The binder covers a surface of a Tat pathway signal protein from Alphaproteobacteria where hydrophobic side chains from several strands meet a helix, with acidic and polar residues around the rim. Our 86-residue minibinder lays a helix across this patch and a strand along its edge. All structures and binding outcomes here come from computation, not measurement.

The target: MICAAALPLFAVGLCLDREPGAPWVRVQTPGQGPVFVDPTSVRAEGDEKIIRLLDTAETPATSDIYIDLSVNCASPRRAMIVRLTEVKSGKTTEVAPANREPADASDPFMAKLIAFVCDGTPLR

The starting binder: MSDRELTFRPINSDPEEGFAVAAEVEPGVDPDAPEVRAQKRDALENLGRAYRTLRERPASVREAPSGRLYLAVSKTGKPYEPKRIP

The two are predicted to dock like this:
């Protein structure tokens, strides 16, 4: 029996804590798995704002990832993935500007996120 | 591999159907070393996860006949089938 109650040392998938603590805010939309948002991560970069998300791994064999989005609040509002970080290793991969594709702003999660970053509308 | 960062680079784009992305290493790194290929695959899998999570679009890591790893991302909700991968 290896399923220990000690935090960060869970060894079995059923024992994994699927809720990261602060500062992460769980955002759930119908028909989609949860995505976690760090509302304290918003930083201005030029004419855009960067916000960090967490996409949690479904198994212990894979890492959580940070997804950094750049949000342009000018019309039309757009969010784009700019960087990914593998949480276990710290390895980070940048998305070159020429390769950035806008996320679908009609997606319910993306709409909430853009409203939060641009307008301060609560994530929940 | 050292803690060298990878970058994502477009290698194919169709304005209506989808796009393909490779992970590139710095000059001087052997892009075909098994450890480097594993890092590229992991990075592309993470990008695919991000696209599936955020956009609900099919995205999958594939290997071209040349051995080149890439991520194919759909713009239509159907899997993207690029015609050519350099």

Each mutant is built on and compared with the baseline, the best design so far. Target residues are marked as such; all others are the binder's.

First comes E5T/L6Q/N46W, which diminishes predicted binding. T5 removes a like-charge pairing with target E94, Q6 rests on target T93, and W46 reaches target E86 and K91. These apparent gains don't explain the decline.

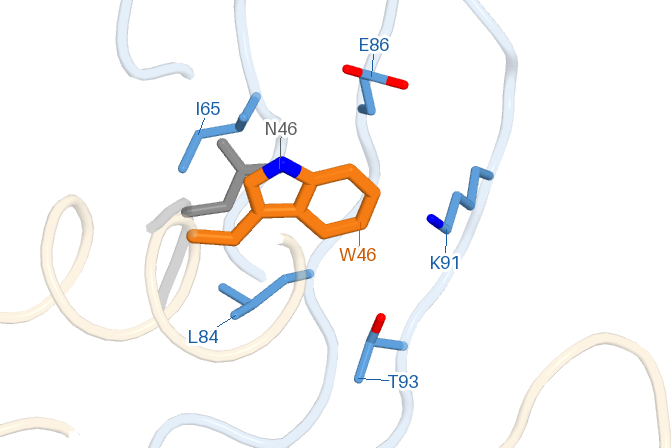
N46W near target E86 and K91, with the old side chain gray, the new one orange and target residues blue. Here and below, any dashes link polar atoms that lie close in one sampled model; a bond that most other predictions lack is treated as absent in the text.

The R49M/A50L/R55M mutant is predicted to bind far less strongly than the baseline, and cannot be placed reliably. Methionine cannot reproduce R49's salt bridge to target D55 or either arginine's hydrogen bonds to the target backbone. Leucine may also crowd target I67, where A50 sat.

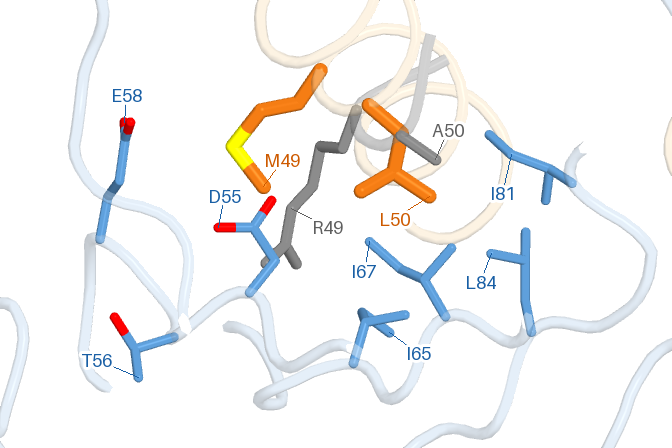
R49M and A50L with target D55, I65 and I67.

Per the model, binding after F8Y/A43H/R49L moves sharply downward, again with no dependable placement. Losing R49's polar contacts is a shared suspect, although F8's hydrophobic seat on target L84 and V95 might also disfavor a hydroxyl.

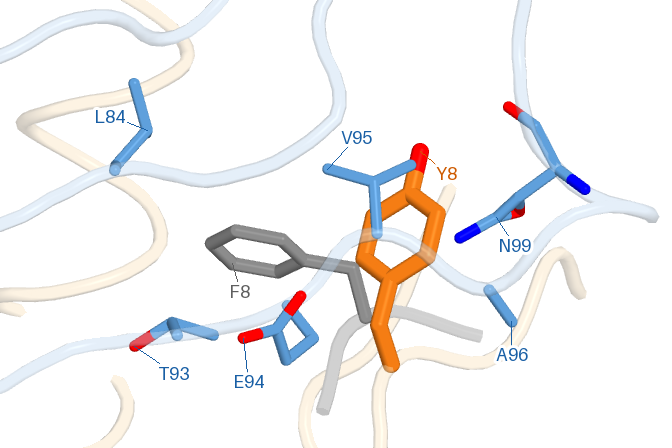
F8Y, laid onto the baseline's pose, beside target L84, T93 and V95.

Applied to this binder, E5R/N46M/L47Y is predicted to be roughly neutral. On the helix, M46 settles against target I65, L84 and E86, while Y47 extends beyond target L84 to I81, V95 and N99. R5 finds no lasting partner. More contact brings no clear benefit, so the baseline stays.

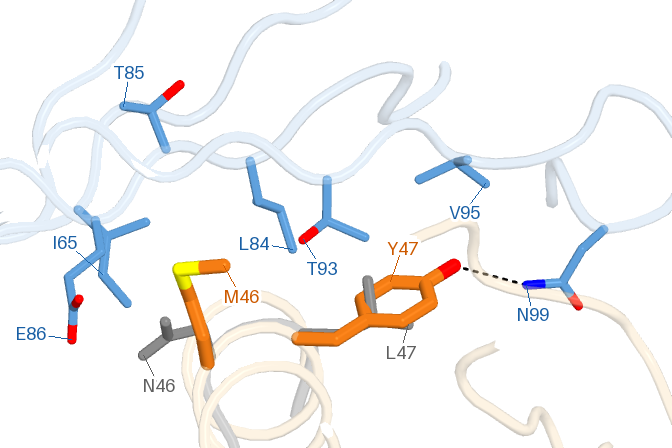
N46M and L47Y among target I65, L84, E86 and N99.

The T7N/F19T/T53M mutant keeps about the same predicted affinity. N7 still only brushes target E94, and T19 hydrogen-bonds to target E101 in place of packing. M53 trades a hydrogen bond with target D55 for hydrophobic contact with target V35, L53 and I67, perhaps an even exchange.

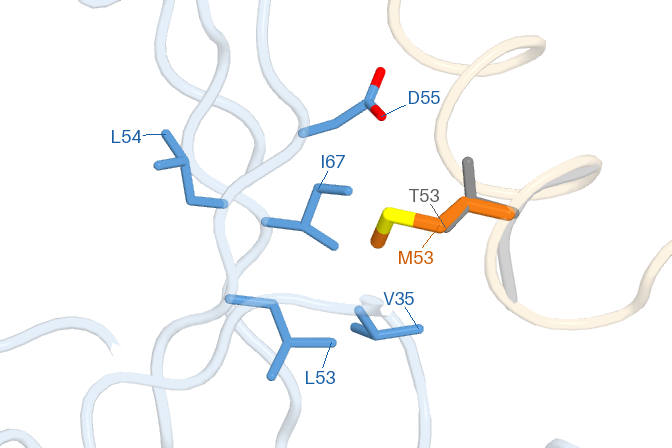
T53M with target V35, L53, D55 and I67.

For P10L/F19N/A43E, computed affinity holds steady. L10 leans on target N99 as proline did, while N19 and E43 hydrogen-bond to target E101 and T93, respectively. Such bonds may do little more than replace bonds to water.

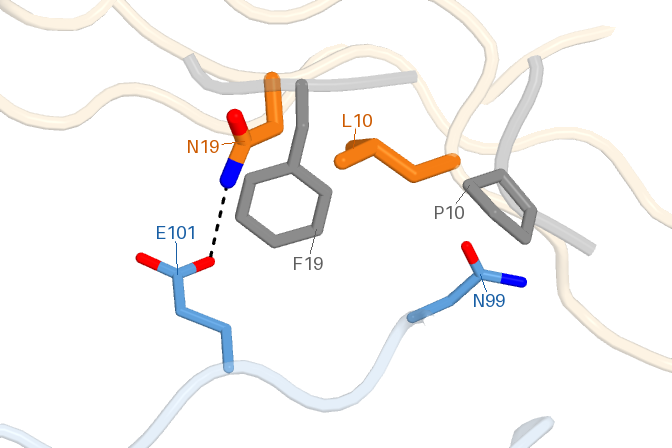
P10L and F19N beside target N99 and E101.

Next is P10A/L54Q/R57Q, and predicted binding is diminished. A10 stays on target N99, but Q57 drops the salt bridge to target D104. L54 nestled among target L53, I67, L69, I81, F109 and M110, whereas Q54 meets only target V35. A polar amide probably suits that greasy pocket poorly.

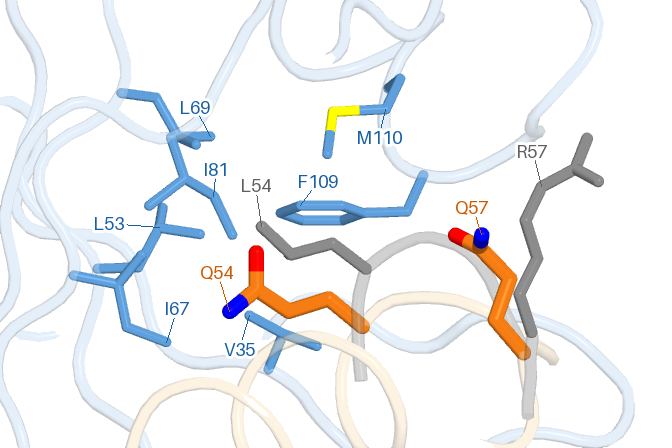
L54Q and R57Q with target V35, L53, F109 and M110.

The L6F/F8G/Y51M mutant is expected to bind about as strongly as the baseline. Glycine gives up F8's packing on target L84, T93 and V95 and its backbone pairing with target E94. M51 keeps contact with target I81. F6 against target T93 and a new salt bridge from D42 to target K91 may compensate.

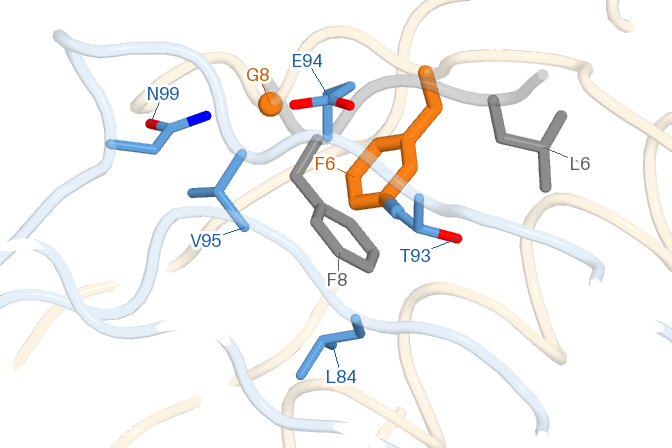
F8G and L6F near target L84, T93 and V95.

After N46Y/R49A/L54R, modelled binding moves steeply downward, and no convincing complex forms. Alanine cannot bridge to target D55, and arginine would bring a charge into L54's hydrophobic pocket. Either could be responsible, as could the bulkier Y46.

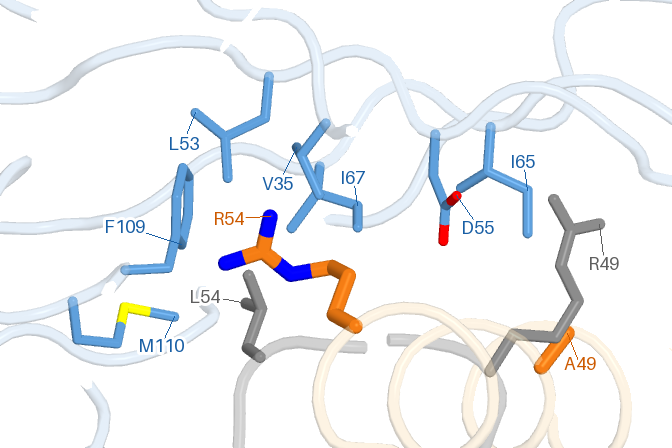
L54R and R49A with target D55, I67, F109 and M110.

L47M/R55F/E56G is predicted to be beneficial, and becomes the baseline. F55 exchanges arginine's hydrogen bond to the target backbone for hydrophobic contact with target I81 and M110, and M47 also reaches target I81. G56 removes a negative charge near target D107 and may let the backbone settle, since T53 now hydrogen-bonds to target T29 and G31.

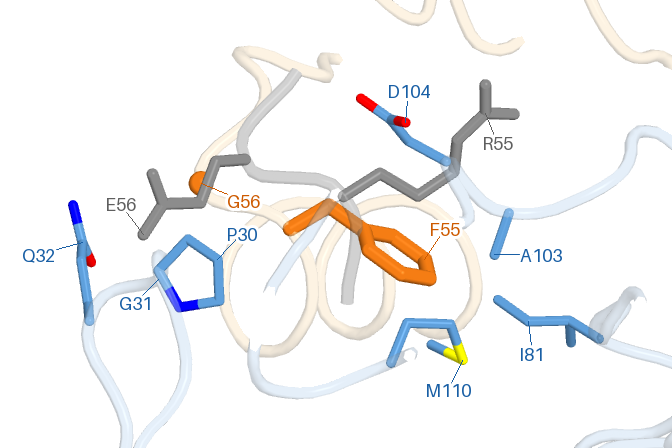
R55F and E56G among target G31, I81, A103 and M110.

The F19Y/N46V/F55W mutant loses predicted affinity. Both new rings keep their predecessors' partners, and V46 adds target L84 and E86. However, M47 leaves target I81 and L54 leaves target L53, suggesting a disturbed fit along the helix.

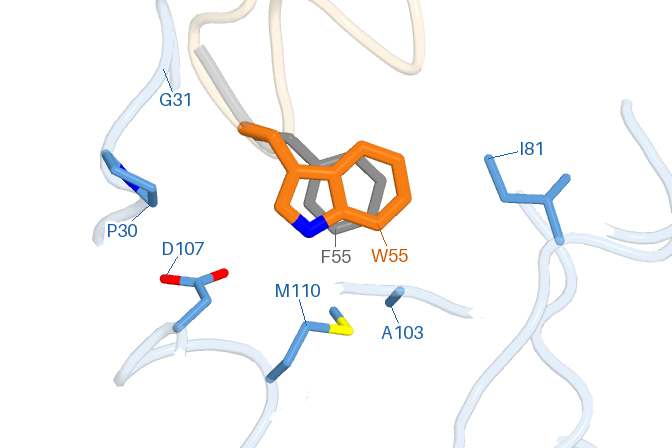
F55W beside target I81, A103 and M110.

For L6V/R9E/K75V, computed affinity declines sharply. Positions 6 and 8 both lose backbone hydrogen bonds to target E94, so the strand pairing seems to loosen. Positions 9 and 75 make little or no contact, but their substitutions make the binder more negative, which may be costly against an acidic surface.

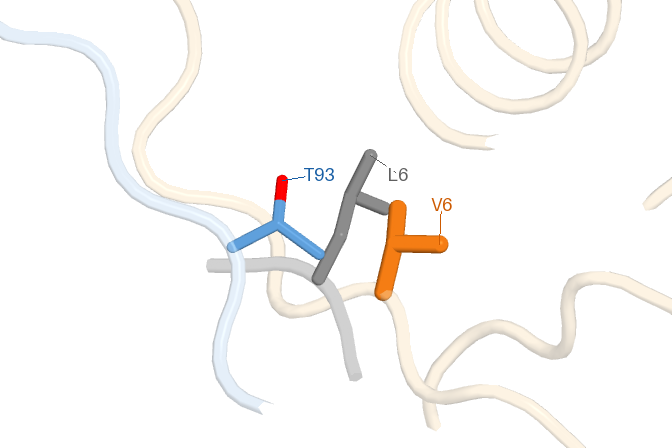
L6V next to target T93.

With F8L/F19L/R49Y, predicted binding is essentially unaffected. L8 preserves the backbone pairing, while L19 only grazes target E101. Y49 loses the salt bridge to target D55 but lies against it and hydrogen-bonds to the backbone of target T56, suggesting that charge here is replaceable.

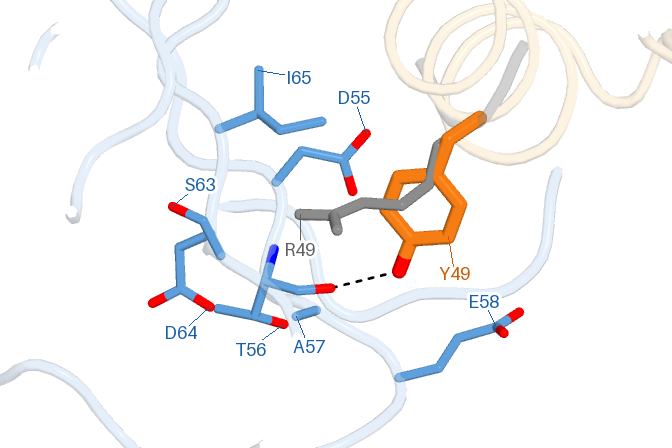
R49Y with target D55, T56 and E58.

The P10I/M47L/R49K mutant is predicted to bind more strongly than the baseline, and replaces it. K49 gives up the salt bridge but hydrogen-bonds to the backbone of target A57 as well as D55 and S63; lysine's amino group may suit this loop's carbonyls. I10 adds contact with target E101, and the restored L47 touches only target L84.

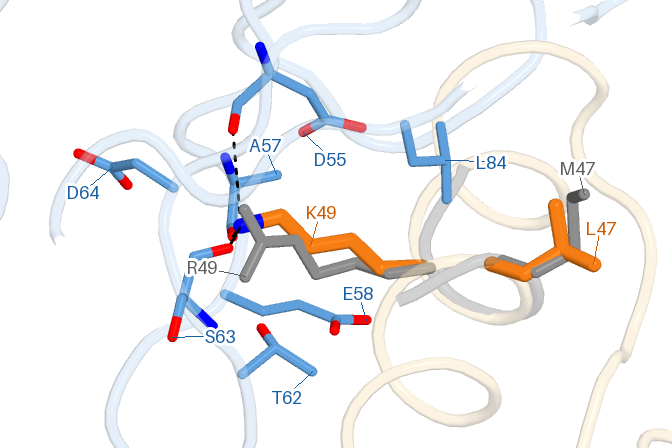
R49K and M47L with target D55, A57, S63 and L84.

Per the model, L6K/A50G/Y51R sends binding far downward, leaving the binder's position uncertain. Glycine removes the methyl that met target I67 and may weaken the helix, while arginine puts a charge where Y51 lay on target I81.

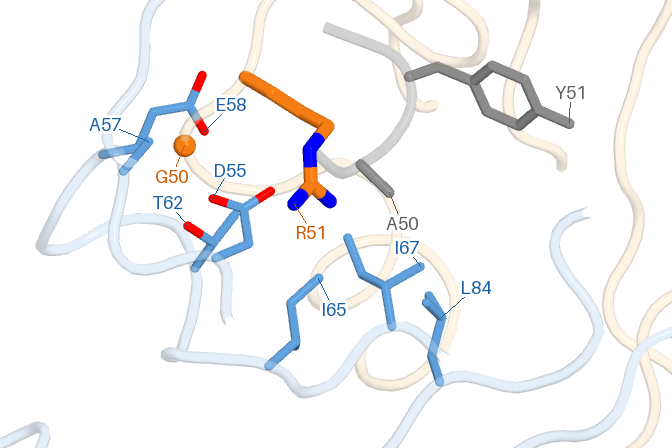
Y51R and A50G, laid onto the baseline's pose, near target I65, I67 and L84.

Applied to the baseline, R4V/I10M/F55Y is predicted to benefit binding, and is carried forward. Y55 keeps the ring contacts with target I81, A103 and M110, M10 retains target N99, and V4 just skims target K91. The gain may be indirect: Q39 now hydrogen-bonds to target K91, and K75 forms a salt bridge with target E101.

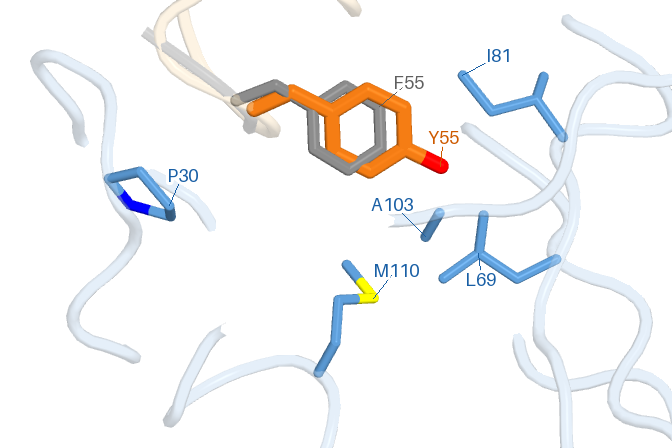
F55Y among target I81, A103 and M110.

The V4P/E45K/N46I mutant loses much of its predicted affinity. P4 has no stable partner, K45 abandons target A61, and I46 swaps a hydrogen bond with target E86 for packing. Q39's bond to target K91 and some of K49's packing also vanish, so the disruption appears to spread along the helix.

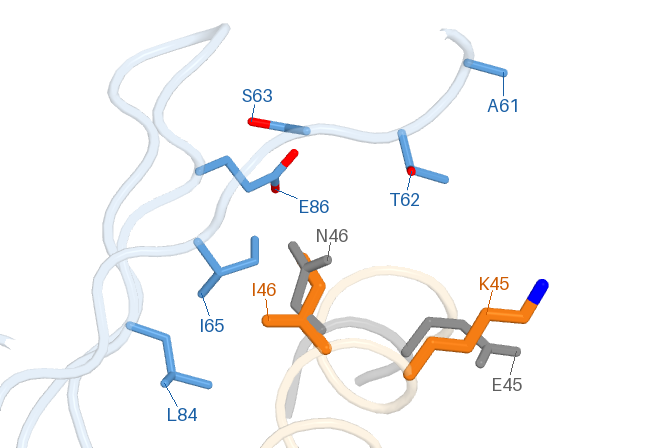
N46I and E45K near target A61, I65 and E86.

For Q39E/A43L/A50M, modelled affinity declines steeply, with no trustworthy arrangement to inspect. Q39 had bonded to target K91, and A43 hardly met the target. Methionine may be too large for A50's spot against target I67, though its effect is not isolated.

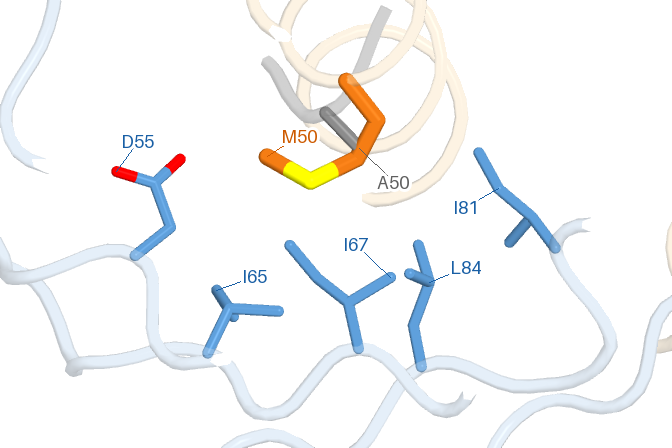
A50M with target I65, I67 and I81.

The best design overall is the R4V/I10M/F55Y mutant, predicted to bind far better than the start, from which it differs by R4V/P10M/R49K/R55Y/E56G.

Its sequence: MSDVELTFRMINSDPEEGFAVAAEVEPGVDPDAPEVRAQKRDALENLGKAYRTLYGRPASVREAPSGRLYLAVSKTGKPYEPKRIP

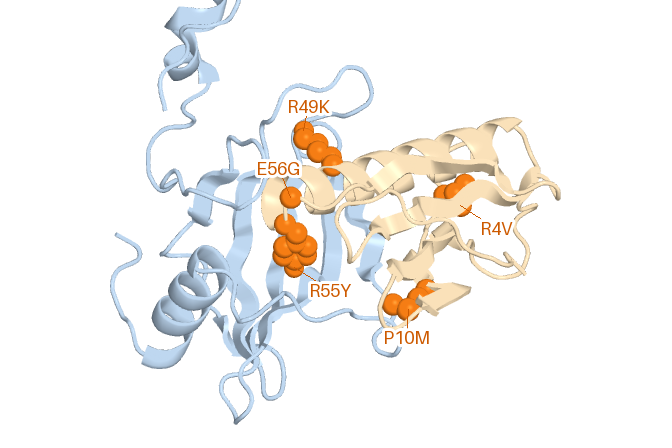
The final complex, with the target pale blue, the binder pale orange and side chains that differ from the start as orange spheres.

So what does this target want? Substitutions came in groups, so single-position preferences are inferences. The predictions favor a hydrophobic helix face: alanine at 50 against target I67, leucine at 54 beside target F109 and M110, and phenylalanine or tyrosine at 55, followed by glycine. Position 49 favors a long hydrogen-bond donor that reaches the target backbone around D55, with lysine in the best design. At the rim, they favor backbone pairing from position 8 to target E94 and A96, though that side chain can vary, and polar partners for target E86, K91 and E101 at 46, 39 and 75.

The predictions argue against aliphatic residues or methionine at 49, resizing A50, polar residues at 54 and, more tentatively, tryptophan at 55, β-branched residues at 46 and added negative charge.